Side-chain swaps in an antibody Fv against an anaerobic benzoate catabolism regulator

The target was an anaerobic benzoate catabolism transcriptional regulator from Sphingobacteriaceae, or possibly one domain of it: MVAKAIRLLRQQRGWTQHDVAQRLEISIPSLSKIEAGITDLNLSRLNQIAKLFNLTTVELLSYSGSEEKSHSPSEMASAIFMY

The starting binder was this antibody Fv: VH: QVQLQESGPGLVAPSQSLSITCTVSGFSLTDDDVNWVRQPPGKGLEWLGMIRFSGKTYYNSALKSRLSISKDNSKSQVFLKMNSLHTDDTARYYCARGMPFIMDYWGQGTTVTVSS VL: DIVLTQSPASLSASVGETVTITCRASGNIYRDVAWYQQKQGKSPQLLVYYASRLADGVPSRFSGSGSGTQYSLKINSLQPDDFGSYYCQHEYPPSTFGGGTKLEIK

This is the structural model for those sequences.
């Protein structure tokens, strides 16, 4: 579920919802709805969210909350798809 | 393939305005950000500003009063304007794609000389 | 605006040596740091982002580290191709660059 992935990625960076909302240029209530799974995300917004966390959209949609080490987005994608 | 190419005037007199165009291909300006960076001869990099996919702009605070960044999404062009030029504005000017804030693809740059 | 103080300004080293370049921020930048390499006459190239993540195609002998106001780029086992200038960047706008470090062959 992408909503949970977004929350986990934000928390791993130590960001507040305000920090993410500001970077995405959306309101804090809008981000809260996204993280609660209430908002249907279009592809454009999914792409912008993934970019913010230095992920491809596929990596974001596949994110399991695995412990992240310092790697590039492509290294992270490879680890995710090894399942 | 992602490409950025700067086009500018080459030589400009002091007190005049500088206009540089960044033409992009391989990505859409509705998806990605573009930064402007300059480098005086033999000196370091100086971030000038950026325009976000949304059209929101950010500027180097020391230069903000002289800078304007705009874009035309349909022409894949980003524009830098700098007013009130000084000889200190002589530099190589780059545009670079933001992802979102790191600059992963750079143009080759265009040299602008400010001289009377 | 965040001011980045990069040191040393220049550095001479031999192939095979390990070098460290530092970048100190005027305030906490929360790991929003990128590193760029620029070879003479060329455009800059991204090496590291978010303090420690390597860009695609960058050799693993490059590494970034740091937190708060103190960040470093380390180059293990210098190769001839590694000589050039290095810049740190505060990623979040308004963005700033460090003053640069010129890495020269001894």
């Amino acid at each position: 579920m992408v909503a949970k992935a977004i929350r986990l990625l934000r928390q791993q960076r130590g960001w507040t919802q305000h920090d993410v909302a500001q970077r995405l240029e959306i309101s804090i209530p809008s981000l809260s709805k996204i993280e609660a799974g209430i908002t249907d995300l279009n592809l454009s917004r999914l792409n912008q969210i993934a970019k913010l966390f230095n992920l491809t959209t596929v990596e974001l949609l596949s994110y399991s909350g695995s412990e992240e080490k310092s790697h590039s987005p492509s290294e992270m994608a490879s680890a995710i798809f090894m399942y | 393939q992602v490409q950025l190419q700067e086009s500018g005037p080459g030589l400009v007199a002091p007190s005049q305005s500088l206009s540089i165009t960044c033409t992009v291909s391989g990505f859409s300006l509705t998806d990605d950000d573009v930064n402007w960076v300059r480098q005086p001869p033999g000196k370091g990099l100086e971030w000038l500003g950026m325009i976000r996919f949304s059209g929101k702009t950010y500027y180097n605070s020391a230069l903000k009063s002289r800078l304007s960044i705009s874009k035309d999404n349909s022409k894949s062009q980003v524009f830098l304007k700098m007013n009130s030029l000084h000889t200190d504005d002589t530099a190589r000017y780059y545009c670079a794609r933001g992802m979102p804030f790191i600059m992963d693809y750079w143009g080759q740059g265009t040299t602008v000389t400010v001289s009377s | 605006d965040i001011v980045l103080t990069q040191s040393p300004a220049s550095l001479s080293a031999s192939v095979g040596e390990t070098v460290t370049i530092t970048c100190r921020a005027s305030g906490n930048i929360y790991r929003d740091v990128a590193w760029y390499q620029q070879k003479q006459g060329k455009s800059p190239q991204l090496l590291v982002y978010y303090a420690s993540r390597l860009a695609d195609g960058v050799p693993s002998r490059f590494s970034g580290s740091g937190s708060g106001t103190q960040y470093s780029l380390k180059i293990n086992s210098l190769q001839p191709d590694d000589f050039g200038s290095y810049y740190c960047q505060h990623e979040y706008p308004p963005s700033t660059f460090g003053g640069g470090t010129k890495l020269e062959i001894k």

In the starting model, the Fv covered the target's helical residues R13, Q22, R23, Q48, K51 and L52, along with loop residues E25 and N54, and reached as far as P73 and S74. Binder residues carry H: or L: for the heavy or light chain, and target residues have no prefix. Numbering is sequential along each chain and follows no antibody scheme.

All structures were predicted, and every verdict on binding was computed from them rather than measured. Each variant was made from, and compared with, the best design so far, called the incumbent.

Variant 1. H:F53W enlarged a CDR-H2 ring that rested against Q48. Predicted affinity decreased. The variant could not be placed reliably on the target, so there were no new contacts to read, but the indole may have been too bulky for the space beside Q48.

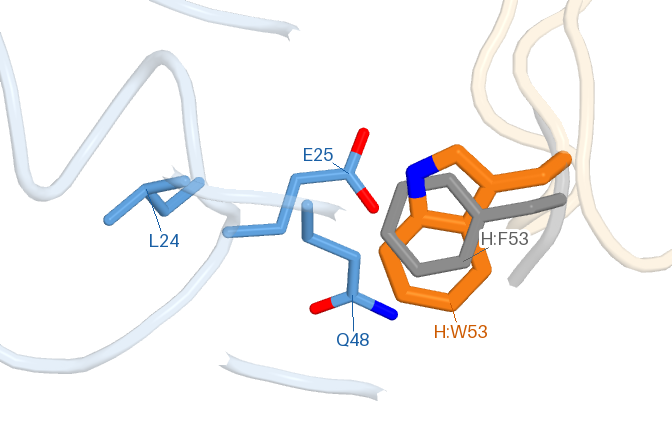
H:F53W is shown near L24, E25 and Q48, with the old side chain gray, the new one orange and target residues blue. The close-ups each come from a single predicted structure, whose polar contacts are dashed; only those that persist from model to model count as bonds in the text.

Variant 2. L:Y49F removed the hydroxyl from a framework tyrosine lying against N54 and P73. Predicted binding was essentially unchanged, and the incumbent stayed. The pose shifted, with the phenylalanine keeping N54 but losing P73, while L:Y92 gained packing against Q22. The hydroxyl seemed to contribute little overall.

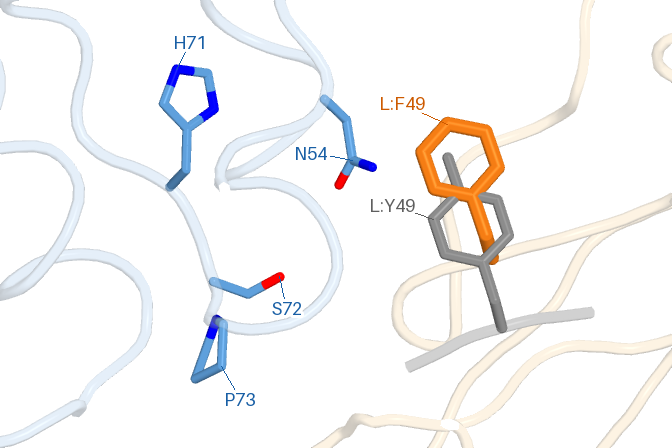
L:Y49F is shown with target residues N54, H71, S72 and P73.

Variant 3. H:R52P replaced a CDR-H2 arginine that formed a salt bridge with E25 and a hydrogen bond to the backbone of R23. The swap was predicted to weaken binding, and no dependable pose emerged. Proline can make neither interaction, and its constrained backbone may also have distorted the loop.

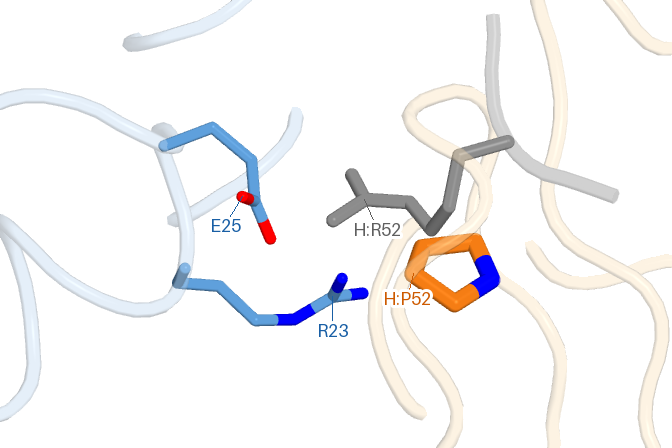
H:R52P is shown beside target residues R23 and E25.

Variant 4. L:Y49L put a branched aliphatic side chain in place of the tyrosine touching N54 and P73. This was a poorer predicted binder, with an uncertain placement. Since phenylalanine had been tolerated, the position probably needed a flat aromatic ring more than hydrophobicity alone.

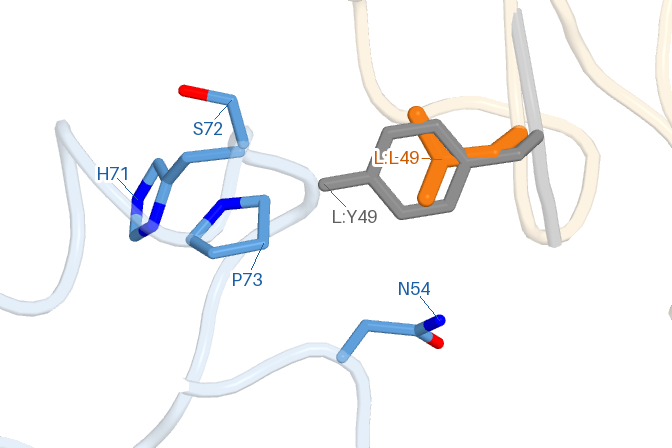
L:Y49L is laid onto the earlier design's pose, near target residues N54, H71, S72 and P73.

Variant 5. H:S54T added a methyl group to the CDR-H2 serine that hydrogen-bonded to E25. The change was expected to hurt, and the model gave no trustworthy complex. Threonine retains a hydroxyl, so its branch may have crowded the loop or turned that hydroxyl away from E25.

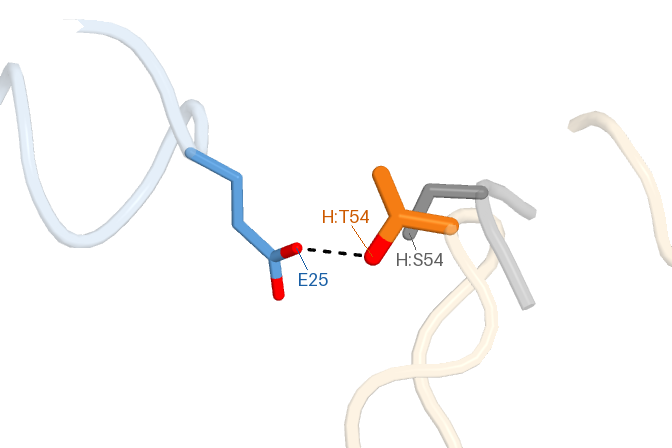
H:S54T is shown next to target residue E25.

Variant 6. H:D32L exchanged the CDR-H1 aspartate that paired with K51 for a nonpolar residue of similar shape. Predicted affinity fell. The binding mode was unresolved, but the likely cost was the salt bridge, since leucine offers nothing to a lysine's charged tip.

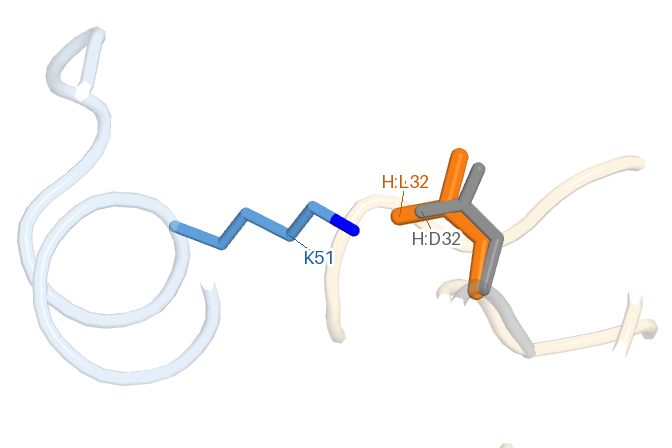
H:D32L is overlaid on the earlier design's pose beside target residue K51.

Variant 7. H:K56L replaced a CDR-H2 lysine that lay against E25 without forming a salt bridge. The result was a poorer predicted binder that lacked a reliable pose. Even without a direct ion pair, the lysine's positive charge may have suited the surroundings of this glutamate.

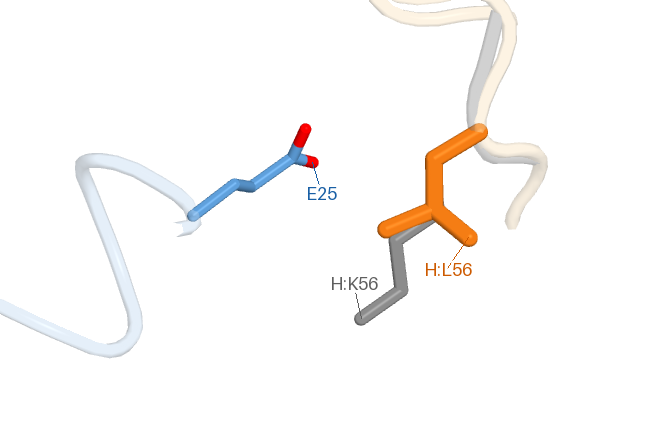
H:K56L is laid onto the earlier design's pose next to target residue E25.

Variant 8. L:R53F changed a CDR-L2 arginine that sat close to the like charge of R13 and hydrogen-bonded to the backbone of the target's F53. Binding was predicted to weaken, and the Fv found no convincing placement. Losing the hydrogen bond, or having to fit a rigid ring, perhaps outweighed any relief from repulsion.

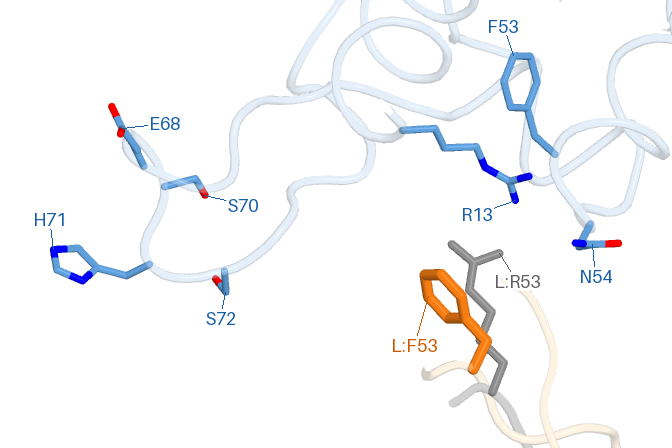
L:R53F is shown among target residues R13, F53, N54, E68, S70, H71 and S72.

Variant 9. L:D32E lengthened by one methylene the CDR-L1 acid that formed a salt bridge with R23. Predicted affinity increased, and this variant became the incumbent. The glutamate kept the bridge and also packed against W15. Elsewhere, L:Y92 gained packing against Q22, and H:P100 lost its contact with K51. The extra reach probably let one side chain serve both the arginine and the tryptophan.

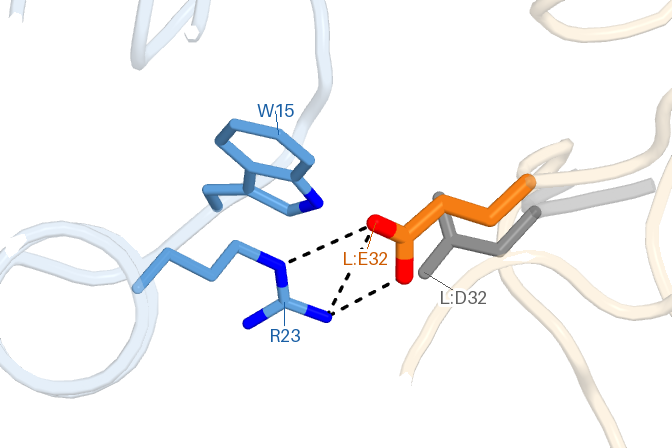
L:D32E is shown with target residues W15 and R23.

Variant 10. H:F53H, made with L:E32 now in place, substituted a smaller, polar ring for the phenylalanine against Q48. It was predicted to weaken binding greatly, leaving no pose worth interpreting. With tryptophan also disfavored, the position appeared to prefer phenylalanine's particular size and wholly nonpolar ring.

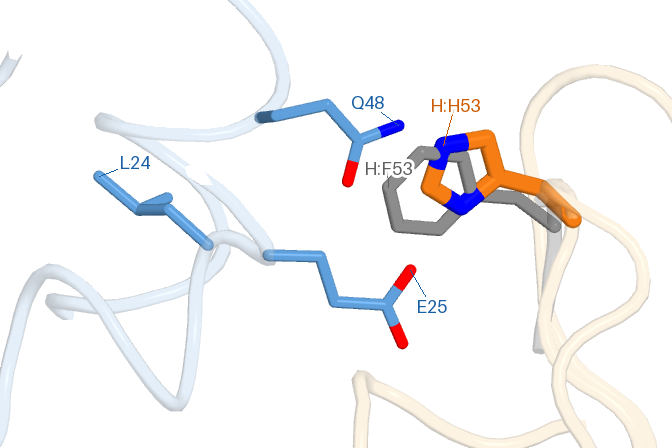
H:F53H is overlaid on the earlier design's pose, near target residues L24, E25 and Q48.

Variant 11. H:F101L removed the CDR-H3 aromatic ring that leaned on R23. Predicted affinity dropped sharply, and the complex could not be modelled with confidence. An aromatic face can lie along an arginine and attract its charge, a role that leucine probably could not fill.

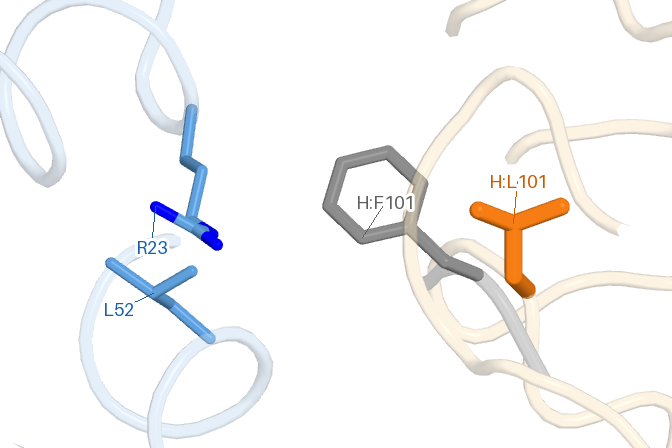
H:F101L is shown beside target residues R23 and L52.

Variant 12. L:Y30R put a positive charge on CDR-L1, replacing a tyrosine that had no consistent contact with the target. This was a far better predicted binder and took over as incumbent, carrying L:D32E with it. The arginine formed a salt bridge with D19, and H:P100 regained its packing against K51. The new charge also lay near R23, but pairing with D19 apparently more than paid for that, perhaps helped by the neighboring acid L:E32.

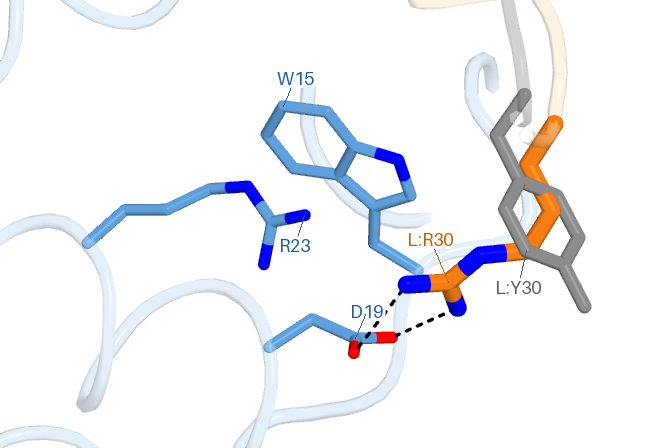
L:Y30R is shown with target residues W15, D19 and R23.

Variant 13. H:R52F placed a ring where the incumbent's arginine packed against E25, formed a salt bridge with it and hydrogen-bonded to the R23 backbone. The swap was expected to hurt badly, and it yielded no credible pose. Proline and phenylalanine differ greatly in shape, so their shared lack of charge and side-chain hydrogen-bond donors was the simplest explanation for both results.

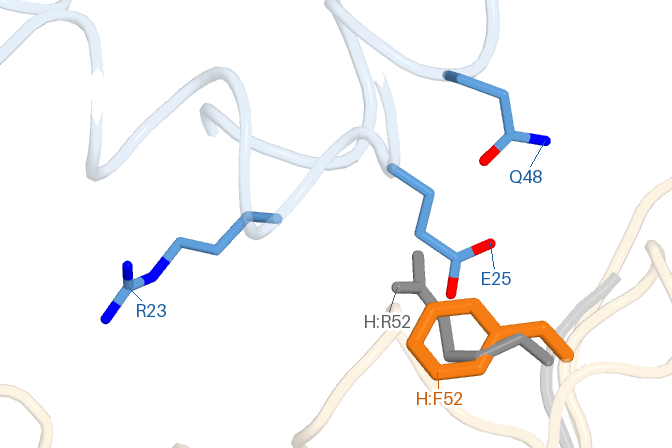
H:R52F is laid onto the earlier design's pose, near target residues R23, E25 and Q48.

Variant 14. L:Y92M traded the CDR-L3 tyrosine lying across Q22 and R23 for a flexible side chain. Predicted affinity decreased steeply. Methionine held on to R23 alone, and the pose shifted. H:F53 picked up a contact with E25, but H:K56 lost its own, and the backbone hydrogen bonds from H:D31 to Q48 and K51 disappeared. The tyrosine may therefore have helped set the orientation of the whole Fv.

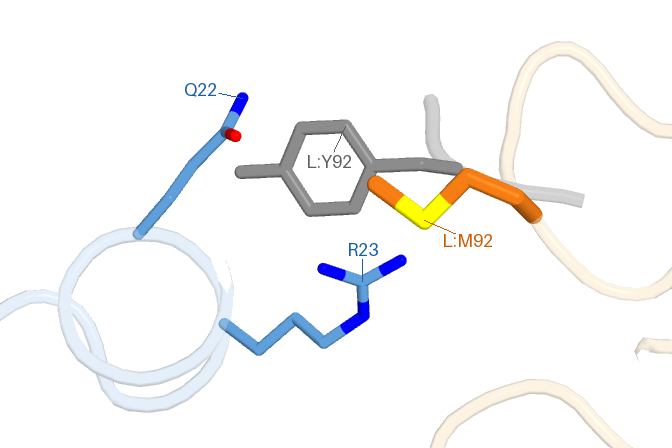
L:Y92M is shown beside target residues Q22 and R23.

Variant 15. H:F101H put an imidazole in place of the CDR-H3 phenyl ring against R23. The variant was a poorer predicted binder. Histidine only grazed R23, and a new hydrogen bond from H:Y58 to E25 did not make up the difference. Together with the leucine result, this suggested that R23 was best matched by a broad, nonpolar aromatic face.

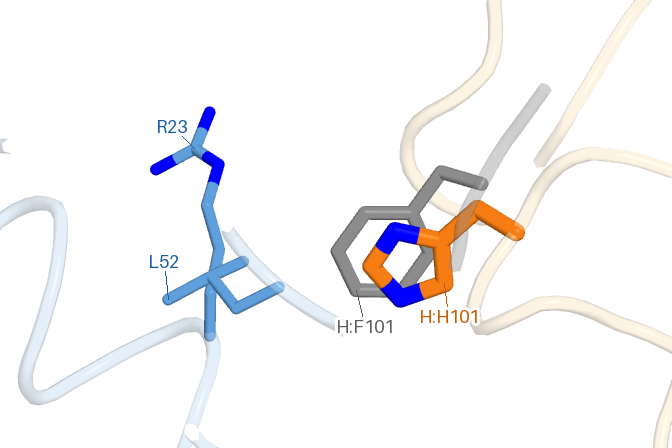
H:F101H is shown with target residues R23 and L52.

The best design overall was variant 12, carrying L:Y30R/L:D32E: VH: QVQLQESGPGLVAPSQSLSITCTVSGFSLTDDDVNWVRQPPGKGLEWLGMIRFSGKTYYNSALKSRLSISKDNSKSQVFLKMNSLHTDDTARYYCARGMPFIMDYWGQGTTVTVSS VL: DIVLTQSPASLSASVGETVTITCRASGNIRREVAWYQQKQGKSPQLLVYYASRLADGVPSRFSGSGSGTQYSLKINSLQPDDFGSYYCQHEYPPSTFGGGTKLEIK

It was a far better predicted binder than the starting Fv, although confidence in its modelled interface was only moderate.

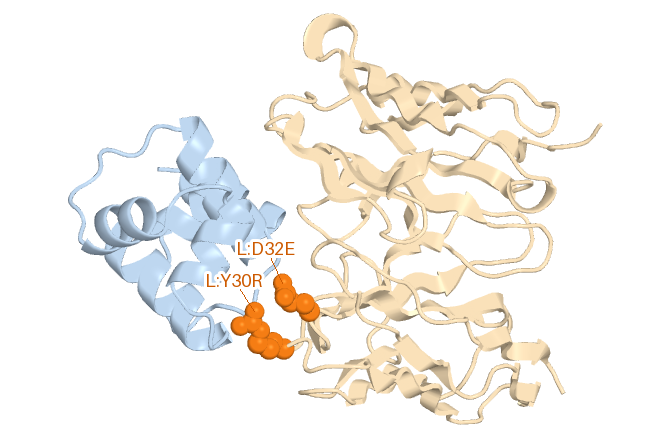
The whole final complex is shown with the target pale blue, the binder pale orange and the side chains that differ from the start as orange spheres.

The predictions favored a binder that met the target's exposed charges with opposite charges of suitable reach. On the light chain, that meant arginine at L:30 for D19, and glutamate at L:32 to pair with R23 while touching W15. On the heavy chain, it meant aspartate at H:32 for K51 and arginine at H:52 for E25, supported by the small hydroxyl side chain of H:S54 and by H:K56. H:D31, H:M99 and H:P100 also contacted the helix bearing K51, but were never varied.

Around those ion pairs, the models favored particular rings: phenylalanine at H:101 against R23, tyrosine at L:92 across Q22 and R23, phenylalanine at H:53 against Q48, and either tyrosine or phenylalanine at L:49 against N54. They argued against replacing charged contacts with hydrophobic ones, trading these rings for nonaromatic side chains, resizing either heavy-chain phenylalanine or adding a branch at H:54. A nearby like charge was not sufficient reason to remove an arginine, since the best predicted binder kept L:R53 beside R13 and L:R30 beside R23.